A tryptophan near the start of the target's first helix is the most distinctive residue of this site: broad, aromatic and largely nonpolar, it offers a binder an obvious surface to press against. The target is an acylphosphatase from Actinomycetes, and the sequence shown may be one domain of it. Acylphosphatases are small enzymes that hydrolyze acyl phosphates. The binder is a minibinder of 82 residues. Nothing here was tested at the bench; the structures and the effects on binding are all computer predictions.

Target sequence: MGFRWWTRARALELGLVGQARNLTDGRVAVTAEGDRGACERLLDLLKGDSTPGRVTSVTESWSGASGAFTGFVEA
Starting binder sequence: QNNFANAGGGVLRLIADLDPDVNDEEMARAVLEAMREFAARGDRELVREAWEFMQRLRRRDPEIDPAIVDEVDRIYREFMSR

Predicted complex (target, then binder):
Amino acid sequence: MGFRWWTRARALELGLVGQARNLTDGRVAVTAEGDRGACERLLDLLKGDSTPGRVTSVTESWSGASGAFTGFVEA
Amino acid sequence: QNNFANAGGGVLRLIADLDPDVNDEEMARAVLEAMREFAARGDRELVREAWEFMQRLRRRDPEIDPAIVDEVDRIYREFMSR
């Protein structure tokens, strides 16, 4: 597909760590950790029309830094 | 309510629901747009990753508009030949 690749590339550009993971039902779970403004930028990109393919919905939540990631991966 | 812990960092978690009818041409355009931004910022590693992804996409779907493919190849050559 390519959505996870695109998300990773944008996240790296923004200096974020985390992952984009395919769920078994076809949805994609994204975890991005880093600067709040960069995370907000990534969210805006994912909700916009620049994504590969068509995103029909995005459901997001925010939490404190976890420190669990050192890079951004496709999973 | 004290649920805003803005210590200069945080975690965004989201679930994206994708349209299963996404075609490869839309994918290719998004890759080109990303690649243009990476090139404008001088990020050679991301330019290379975008080019490599486009090669994989071309192998899967040879009917992608050649103009998109040609532009991706042109951006890549400019960065790698310097």
């Amino acid at each position: 597909m390519g959505f996870r690749w695109w998300t990773r590339a944008r996240a790296l550009e923004l200096g974020l760590v985390g992952q984009a993971r395919n769920l078994t039902d076809g949805r994609v779970a994204v975890t991005a950790e880093g600067d709040r403004g960069a995370c907000e930028r990534l969210l805006d990109l994912l909700k916009g029309d620049s994504t590969p393919g068509r995103v029909t919905s995005v459901t997001e939540s925010w939490s404190g830094a976890s420190g669990a990631f050192t890079g951004f991966v496709e999973a | 309510q004290n649920n805003f812990a803005n210590a200069g960092g945080g975690v965004l978690r989201l679930i994206a629901d994708l349209d299963p009818d996404v075609n490869d041409e839309e994918m290719a355009r998004a890759v080109l747009e990303a690649m243009r931004e990476f090139a404008a910022r001088g990020d050679r590693e991301l330019v290379r990753e975008a080019w490599e992804f486009m090669q994989r996409l071309r192998r899967r779907d040879p009917e992608i508009d050649p103009a998109i493919v040609d532009e991706v190849d042109r951006i890549y050559r400019e960065f790698m030949s310097r």

The tryptophan is the target's Trp5, and in the starting model the binder's Val31, Ala50 and Phe53 all packed against it. Around it lay charged target residues: Arg8 paired with the binder's Glu49, Arg10 with its Glu37, and Glu13 with its Arg41. The binder's first strand, residues 10 to 18, ran along the target's strands and was held by backbone hydrogen bonds, with Leu12 and Leu14 packing on nonpolar target side chains. Each mutant below was built on the incumbent, the best design up to that point, and compared with it.

The first mutant carried one change, alanine 34 to arginine, in the binder's first helix. The effect on binding was predicted to be strongly negative, and the starting design remained the incumbent. Ala34 had made only light contact with the target's Trp6 and Arg10. The arginine could not be placed with confidence, so its contacts explain little, although bringing a second positive charge near Arg10 may have been unfavorable.

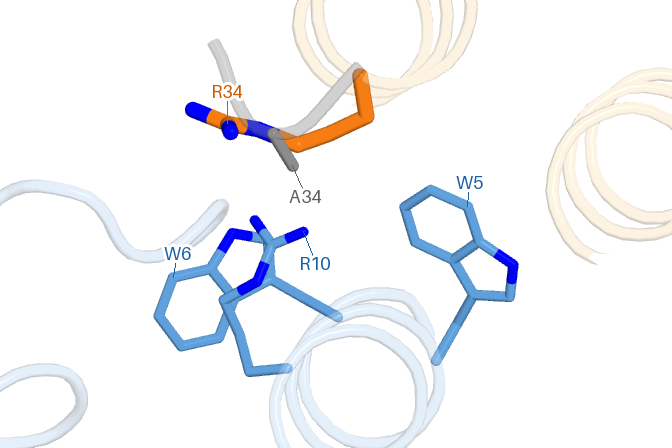
Alanine 34 to arginine, with the old side chain in gray, the new one in orange and the target's Trp5, Trp6 and Arg10 in blue. In every panel, a dashed line is a polar contact in that particular model; the text follows the consensus of the predictions, so the two can differ.

The next mutant combined leucine 12 to alanine, in the first strand, with methionine 27 to isoleucine, in the first helix. In this mutant the binder's hold on the target was predicted to be stronger, and it became the incumbent. Leu12 had packed on the target's Cys39, Leu43, Glu60 and Trp62; Ala12 kept only Trp62 and added Arg36. Residue 27 gave up Met1 and Pro52 and kept Gly2. The strand also shifted, so that residue 12 paired with Gly34 instead of Ala32, and the binder's Arg13 gained a salt bridge with the target's Glu33. That new charge pairing may have helped, but the two changes came together and neither can be credited alone.

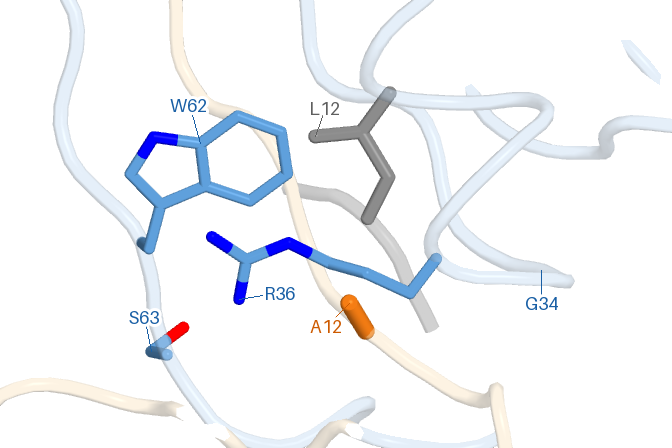
Leucine 12 to alanine, with the target's Gly34, Arg36, Trp62 and Ser63.

Position 12 was then changed by itself, alanine 12 to valine. Had this change gone ahead, the incumbent was predicted to remain the better binder of the target, so alanine stayed. Val12 packed on the target's Cys39 and Trp62, but its backbone returned to pairing with Ala32, and the salt bridge between the binder's Arg13 and the target's Glu33 was lost. The inference is that a bulkier side chain here favored the earlier strand alignment, at the cost of that charge pairing.

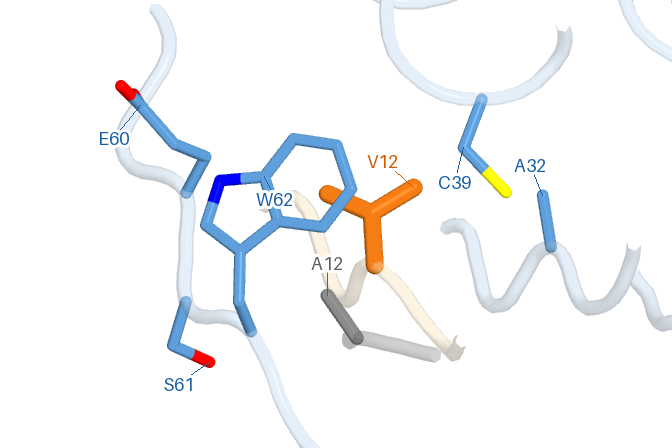
Alanine 12 to valine, with the target's Ala32, Cys39, Glu60, Ser61 and Trp62.

Arginine 41 to tyrosine altered the first helix where it faced the target's Glu13. In this model the change appeared to leave the binder much worse at binding the target, and the incumbent stood. Arg41 had formed a salt bridge with Glu13, whereas Tyr41 held no lasting contact with the target. The likely reason is simple: tyrosine is neutral and cannot replace a positive charge beside a glutamate. The strand shifted as well, which may have contributed.

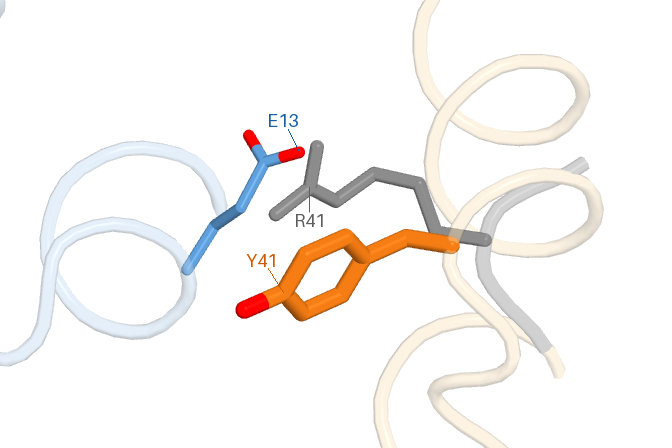
Arginine 41 to tyrosine, with the target's Glu13.

Leucine 57 to phenylalanine lay in the second helix, at the margin of the interface. With this change engineered in, the target was expected to find the binder a looser partner, and the incumbent was kept. Leu57 had only grazed the target's Met1, and Phe57 lost even that. The strand slid back to its earlier alignment, giving up the contact between the binder's Ala12 and the target's Arg36. So slight a local difference does not really explain the result.

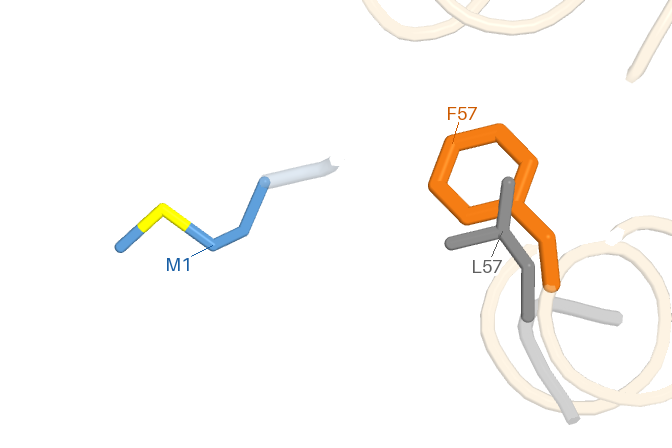
Leucine 57 to phenylalanine, with the target's Met1.

Arginine 13 to isoleucine returned to the first strand. The effect on binding was predicted to be strongly negative, and arginine was retained. Arg13 had packed on the target's Thr31 and Glu33, formed a salt bridge with Glu33 and paired through its backbone with Ser63. Ile13 kept only a backbone hydrogen bond, now with Ser61. Isoleucine carries no charge, so losing the salt bridge probably mattered.

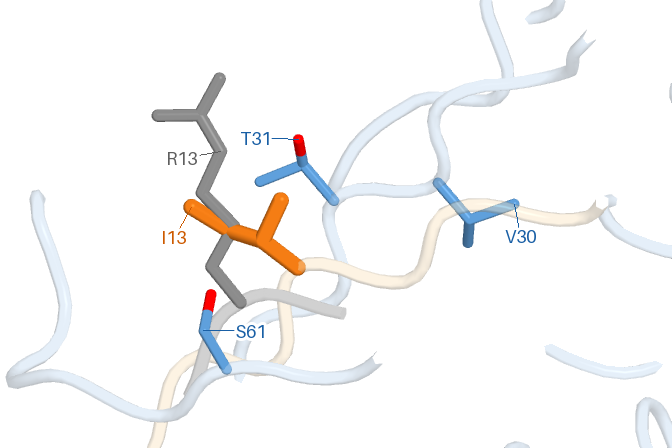
Arginine 13 to isoleucine, with the target's Val30, Thr31 and Ser61.

Next door, the change was valine 11 to threonine. In this mutant the binder's hold on the target was predicted to be stronger, and it became the new incumbent. Val11 had made only faint contact with the target's Gly34 and Ala65; Thr11 packed on Gly34 more firmly, and the strand alignment held. Threonine is about the size of valine but more polar, which may have suited a position so lightly covered by nonpolar side chains.

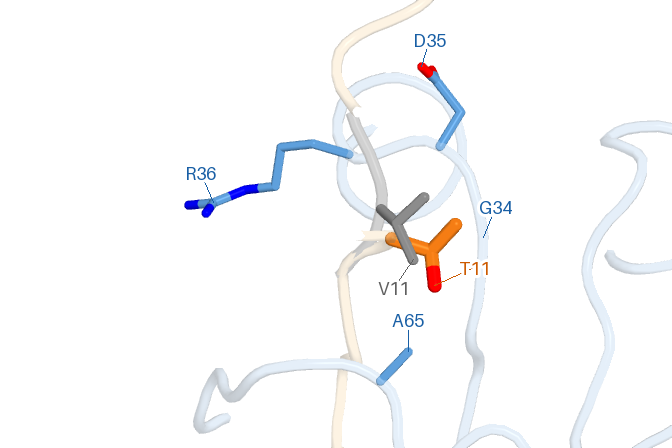
Valine 11 to threonine, with the target's Gly34, Asp35, Arg36 and Ala65.

Glutamate 26 to leucine, at the start of the first helix, replaced a charged side chain with a nonpolar one. Had it gone ahead, the incumbent was predicted to remain the better binder of the target, and so it was kept. Both side chains packed on the target's Gly53, so the local contact gives no reason for the decline. The strand shifted again: the binder's Thr11 gained a hydrogen bond to the target's Glu33, while Ala12 lost its contact with Arg36.

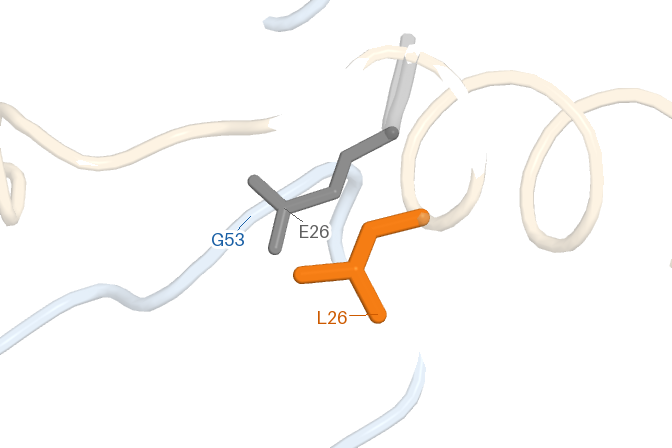
Glutamate 26 to leucine, with the target's Gly53.

Leucine 18 to tryptophan came at the far end of the strand. In this model the change appeared to leave the binder much worse at binding the target, and the incumbent was unaltered. Leu18 had packed on the target's Phe3, Val30, Leu46, Val55 and Val58 and paired through its backbone with Val28. Trp18 kept only Phe3, and its side chain made a hydrogen bond to the backbone of Pro52. Tryptophan was probably too large for the space leucine had occupied.

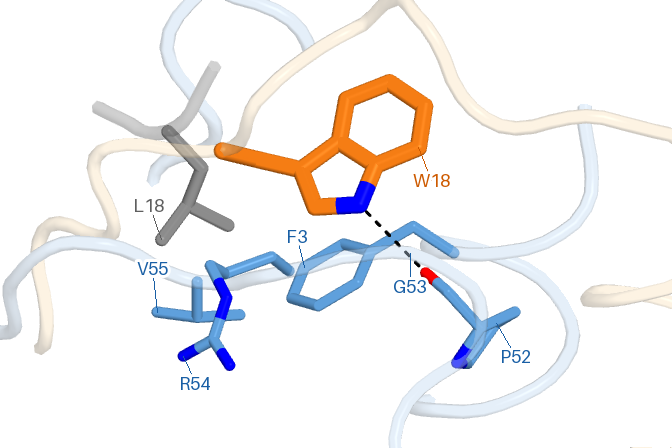
Leucine 18 to tryptophan, with the target's Phe3, Pro52, Gly53, Arg54 and Val55.

Three changes came together in the next mutant: alanine 12 to leucine, proline 20 to leucine and alanine 30 to valine. With all three engineered in, the target was expected to find the binder a looser partner, and the incumbent was kept. Leu12 recovered packing on the target's Cys39, Leu43 and Glu60, and Val30 added Thr51 to Pro52. Against this, residue 20 lost its packing on Phe3 and Val28, and the binder's Arg13 lost its salt bridge with Glu33. That lost charge pairing may have weighed against the gains, but the blame cannot be divided among the three.

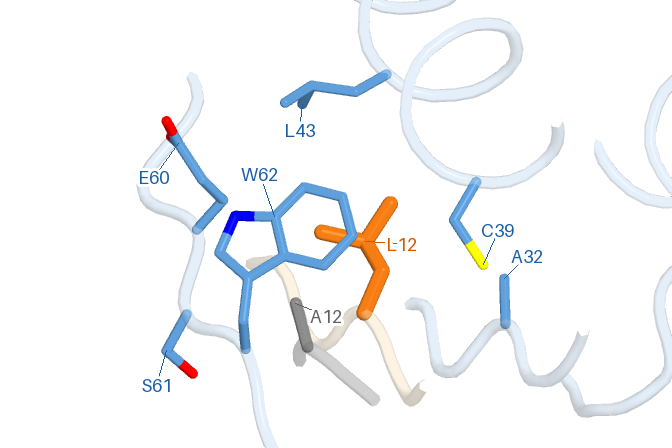
Alanine 12 to leucine, with the target's Ala32, Cys39, Leu43, Glu60, Ser61 and Trp62.

Phenylalanine 4 to glutamine, in the opening loop, was paired with leucine 14 to phenylalanine, in the strand. The effect on binding was predicted to be negative, and neither change was kept. Residue 4 held no lasting contact either way. Leu14 had packed on the target's Cys39, Leu43 and Trp62; Phe14 touched more, including Val30, Leu42, Leu46 and Val58. More contacts did not mean a better prediction. Phenylalanine may have been too bulky here, though the companion change leaves that uncertain.

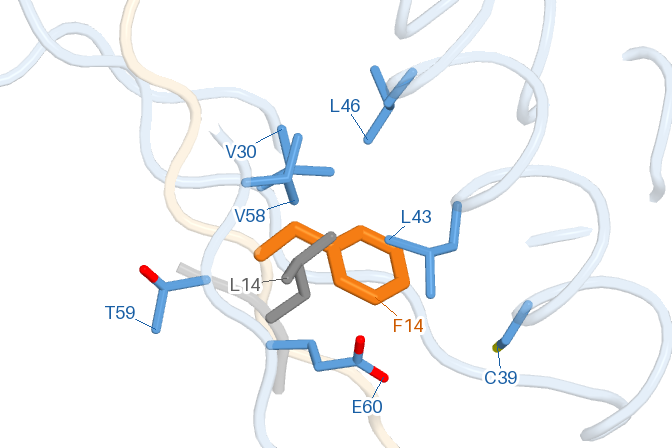
Leucine 14 to phenylalanine, with the target's Val30, Cys39, Leu43, Leu46, Val58, Thr59 and Glu60.

Phenylalanine 53 to tryptophan, in the second helix, exchanged one aromatic ring for a larger one against the target's Trp5. In this mutant the binder's hold on the target was predicted to be much weaker, and phenylalanine stayed. Phe53 had packed on the target's Gly2 and Trp5; Trp53 kept both and added Met1. Local contacts therefore do not account for the loss, though the larger ring may have fitted less comfortably.

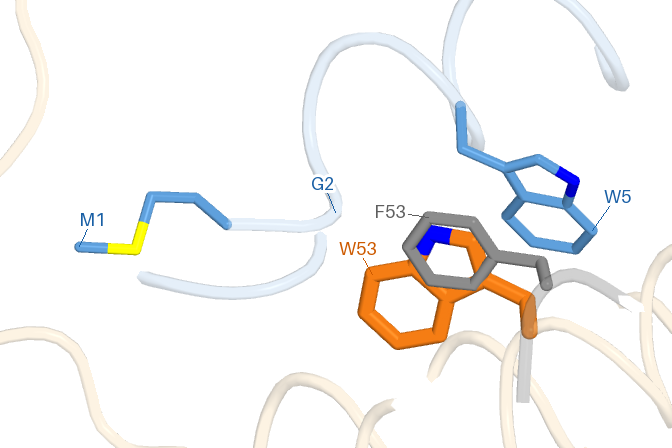
Phenylalanine 53 to tryptophan, with the target's Met1, Gly2 and Trp5.

Position 18 was revisited with leucine 18 to proline. If this change went ahead, the incumbent was predicted to be outperformed as a binder of the target, so the mutant took its place. Pro18 packed on the target's Phe3 and Val28 but gave up Val30, Leu46, Val55 and Val58, along with the backbone hydrogen bond to Val28. The strand returned to its original alignment, with the binder's Thr11 now hydrogen-bonded to the target's Glu33. Proline's rigidity may have suited the end of the strand, but the contacts alone would not have foretold the gain.

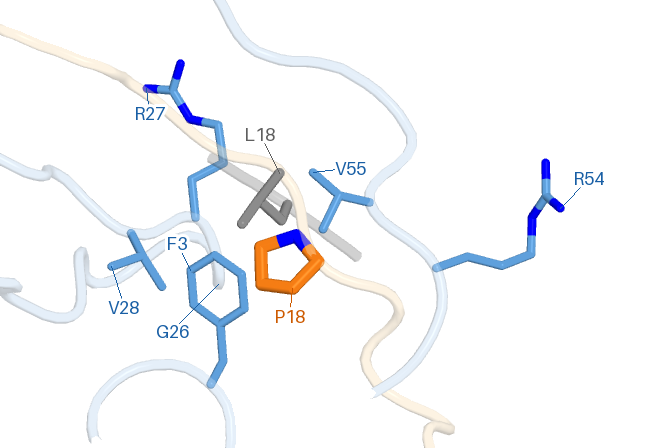
Leucine 18 to proline, with the target's Phe3, Gly26, Arg27, Val28, Arg54 and Val55.

Glycine 10 to tryptophan, at the head of the strand, was joined by phenylalanine 38 to glutamate, in the first helix. In this model the pair appeared to leave the binder much worse at binding the target, and the incumbent stood. Trp10 kept the backbone pairing with the target's Gly34 and packed on Arg36, Trp62 and Ser63. Phe38 had packed on Ala9 and Glu13; Glu38 instead formed a salt bridge with Arg10 but sat close to Glu13. Repulsion between those two negative charges may have contributed, but the two changes cannot be separated.

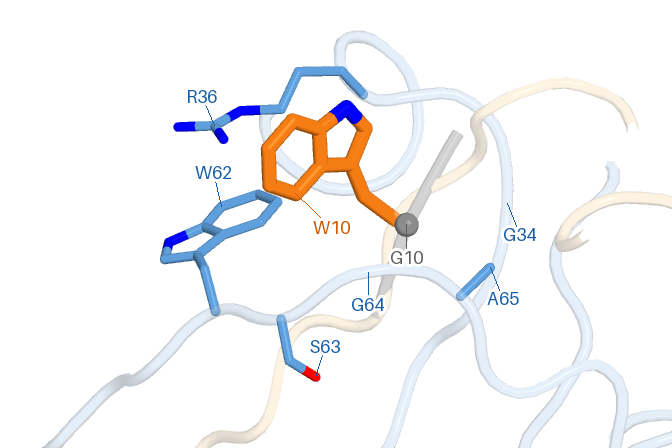
Glycine 10 to tryptophan, with the target's Gly34, Arg36, Trp62, Ser63, Gly64 and Ala65.

Arginine 13 to phenylalanine tested position 13 again, now in the realigned strand. With this change engineered in, the target was expected to find the binder an essentially unchanged partner, and the incumbent kept its arginine. Both residues paired through the backbone with the target's Ser61, and Phe13 added packing on Thr31. Arg13 no longer had its salt bridge with Glu33, which may be why losing the charge now cost so little.

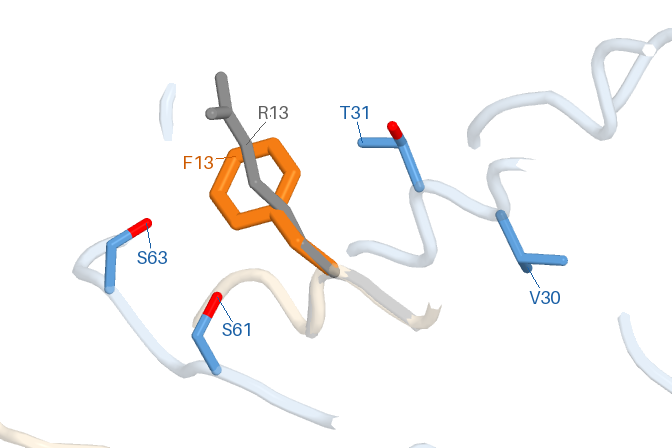
Arginine 13 to phenylalanine, with the target's Val30, Thr31, Ser61 and Ser63.

The following mutant combined glutamine 1 to serine, glutamate 37 to aspartate and phenylalanine 79 to valine. The effect on binding was predicted to be positive, and the mutant became the incumbent. Residues 1 and 79 had no lasting contact with the target before or after. Asp37, shorter than glutamate but equally negative, preserved the salt bridge with the target's Arg10 and still lay near Glu13. The contacts thus show what was preserved, not why the prediction improved, and no single change can claim the credit.

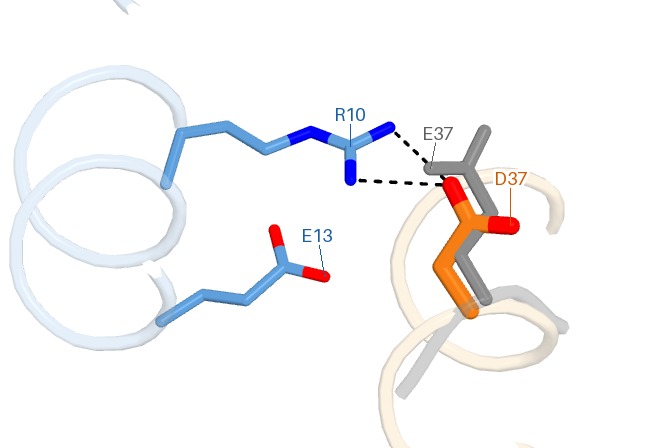
Glutamate 37 to aspartate, with the target's Arg10 and Glu13.

Alanine 5 to isoleucine placed a larger nonpolar side chain in the opening loop. In this mutant the binder's hold on the target was predicted to be about the same, and the incumbent was left as it was. Ala5 had no lasting contact, while Ile5 packed on the target's Ser63. A nonpolar side chain against a small polar one probably offered little to gain.

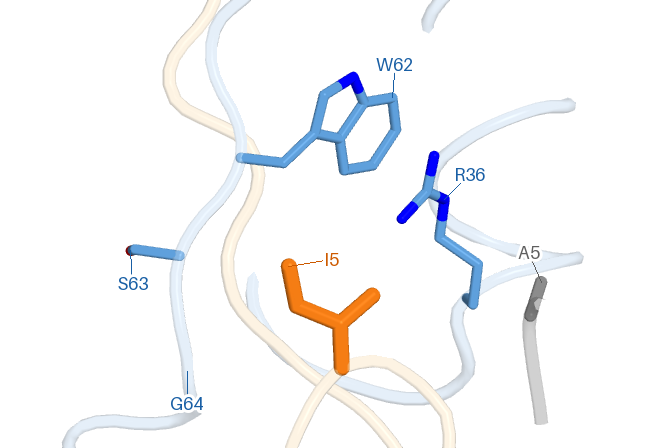
Alanine 5 to isoleucine, with the target's Arg36, Trp62, Ser63 and Gly64.

Another mutant carried leucine 14 to tyrosine, alanine 16 to serine and valine 22 to histidine. Had these gone ahead, the incumbent was predicted to remain much the better binder of the target, and none was adopted. Leu14 had packed on the target's Val30, Leu43, Leu46 and Glu60; Tyr14 moved to Phe3, Val28, Val55 and Val58. Ser16 exchanged packing on Phe3 for a side-chain hydrogen bond to the backbone of Gly26, and His22 lost Val22's contact with Gly53. The strand slid to a new alignment, costing the binder's Thr11 its hydrogen bond to Glu33. The added size and polarity may have disturbed the strand, but the three effects cannot be separated.

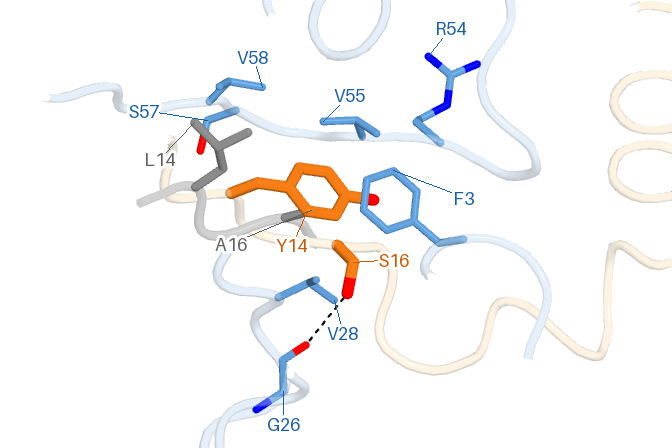
Leucine 14 to tyrosine and alanine 16 to serine, with the target's Phe3, Gly26, Val28, Arg54, Val55, Ser57 and Val58.

The best design overall was therefore the incumbent formed by the serine 1, aspartate 37 and valine 79 mutant, which also carried Thr11, Ala12, Pro18 and Ile27. It was predicted to bind far better than the starting design.

Final binder sequence: SNNFANAGGGTARLIADPDPDVNDEEIARAVLEAMRDFAARGDRELVREAWEFMQRLRRRDPEIDPAIVDEVDRIYREVMSR

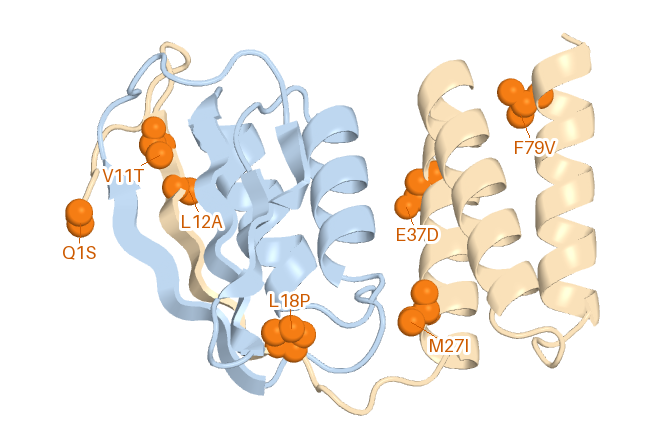
The whole final complex, with the target in pale blue, the binder in pale orange and the side chains that differ from the start as orange spheres.

What the predictions favor for this target is a binder that pairs a strand with the target's strands and lays two helices against its first helix. Strand residues 10 to 17 carry much of the interface through their backbones, so their side chains must suit the alignment. Threonine was favored at 11. At 12, small alanine was favored over valine, and leucine did no better in the mixed mutants. Leucine is the safest choice at 14, since phenylalanine and tyrosine both accompanied losses, though never alone. At 18, proline was favored over leucine, and tryptophan is to be avoided. Position 13 depends on context: arginine was valuable while it paired with the target's Glu33, but phenylalanine served about as well once that pairing had gone.

On the helices, the target's Trp5 wants modest nonpolar partners, Val31, Ala50 and Phe53, and enlarging Phe53 to tryptophan was strongly disfavored. Leu46 supplies nonpolar packing on Ala9 and Leu12, and Phe38 also covers Ala9. Charge should answer charge: a negative residue at 37 for the target's Arg10, Glu49 for Arg8, and a positive residue at 41 near Glu13. Arginine at 34, close to Arg10, is best avoided. Above all, added bulk or extra contacts should not be mistaken for better predicted binding, because several mutants gained contacts and still fell behind.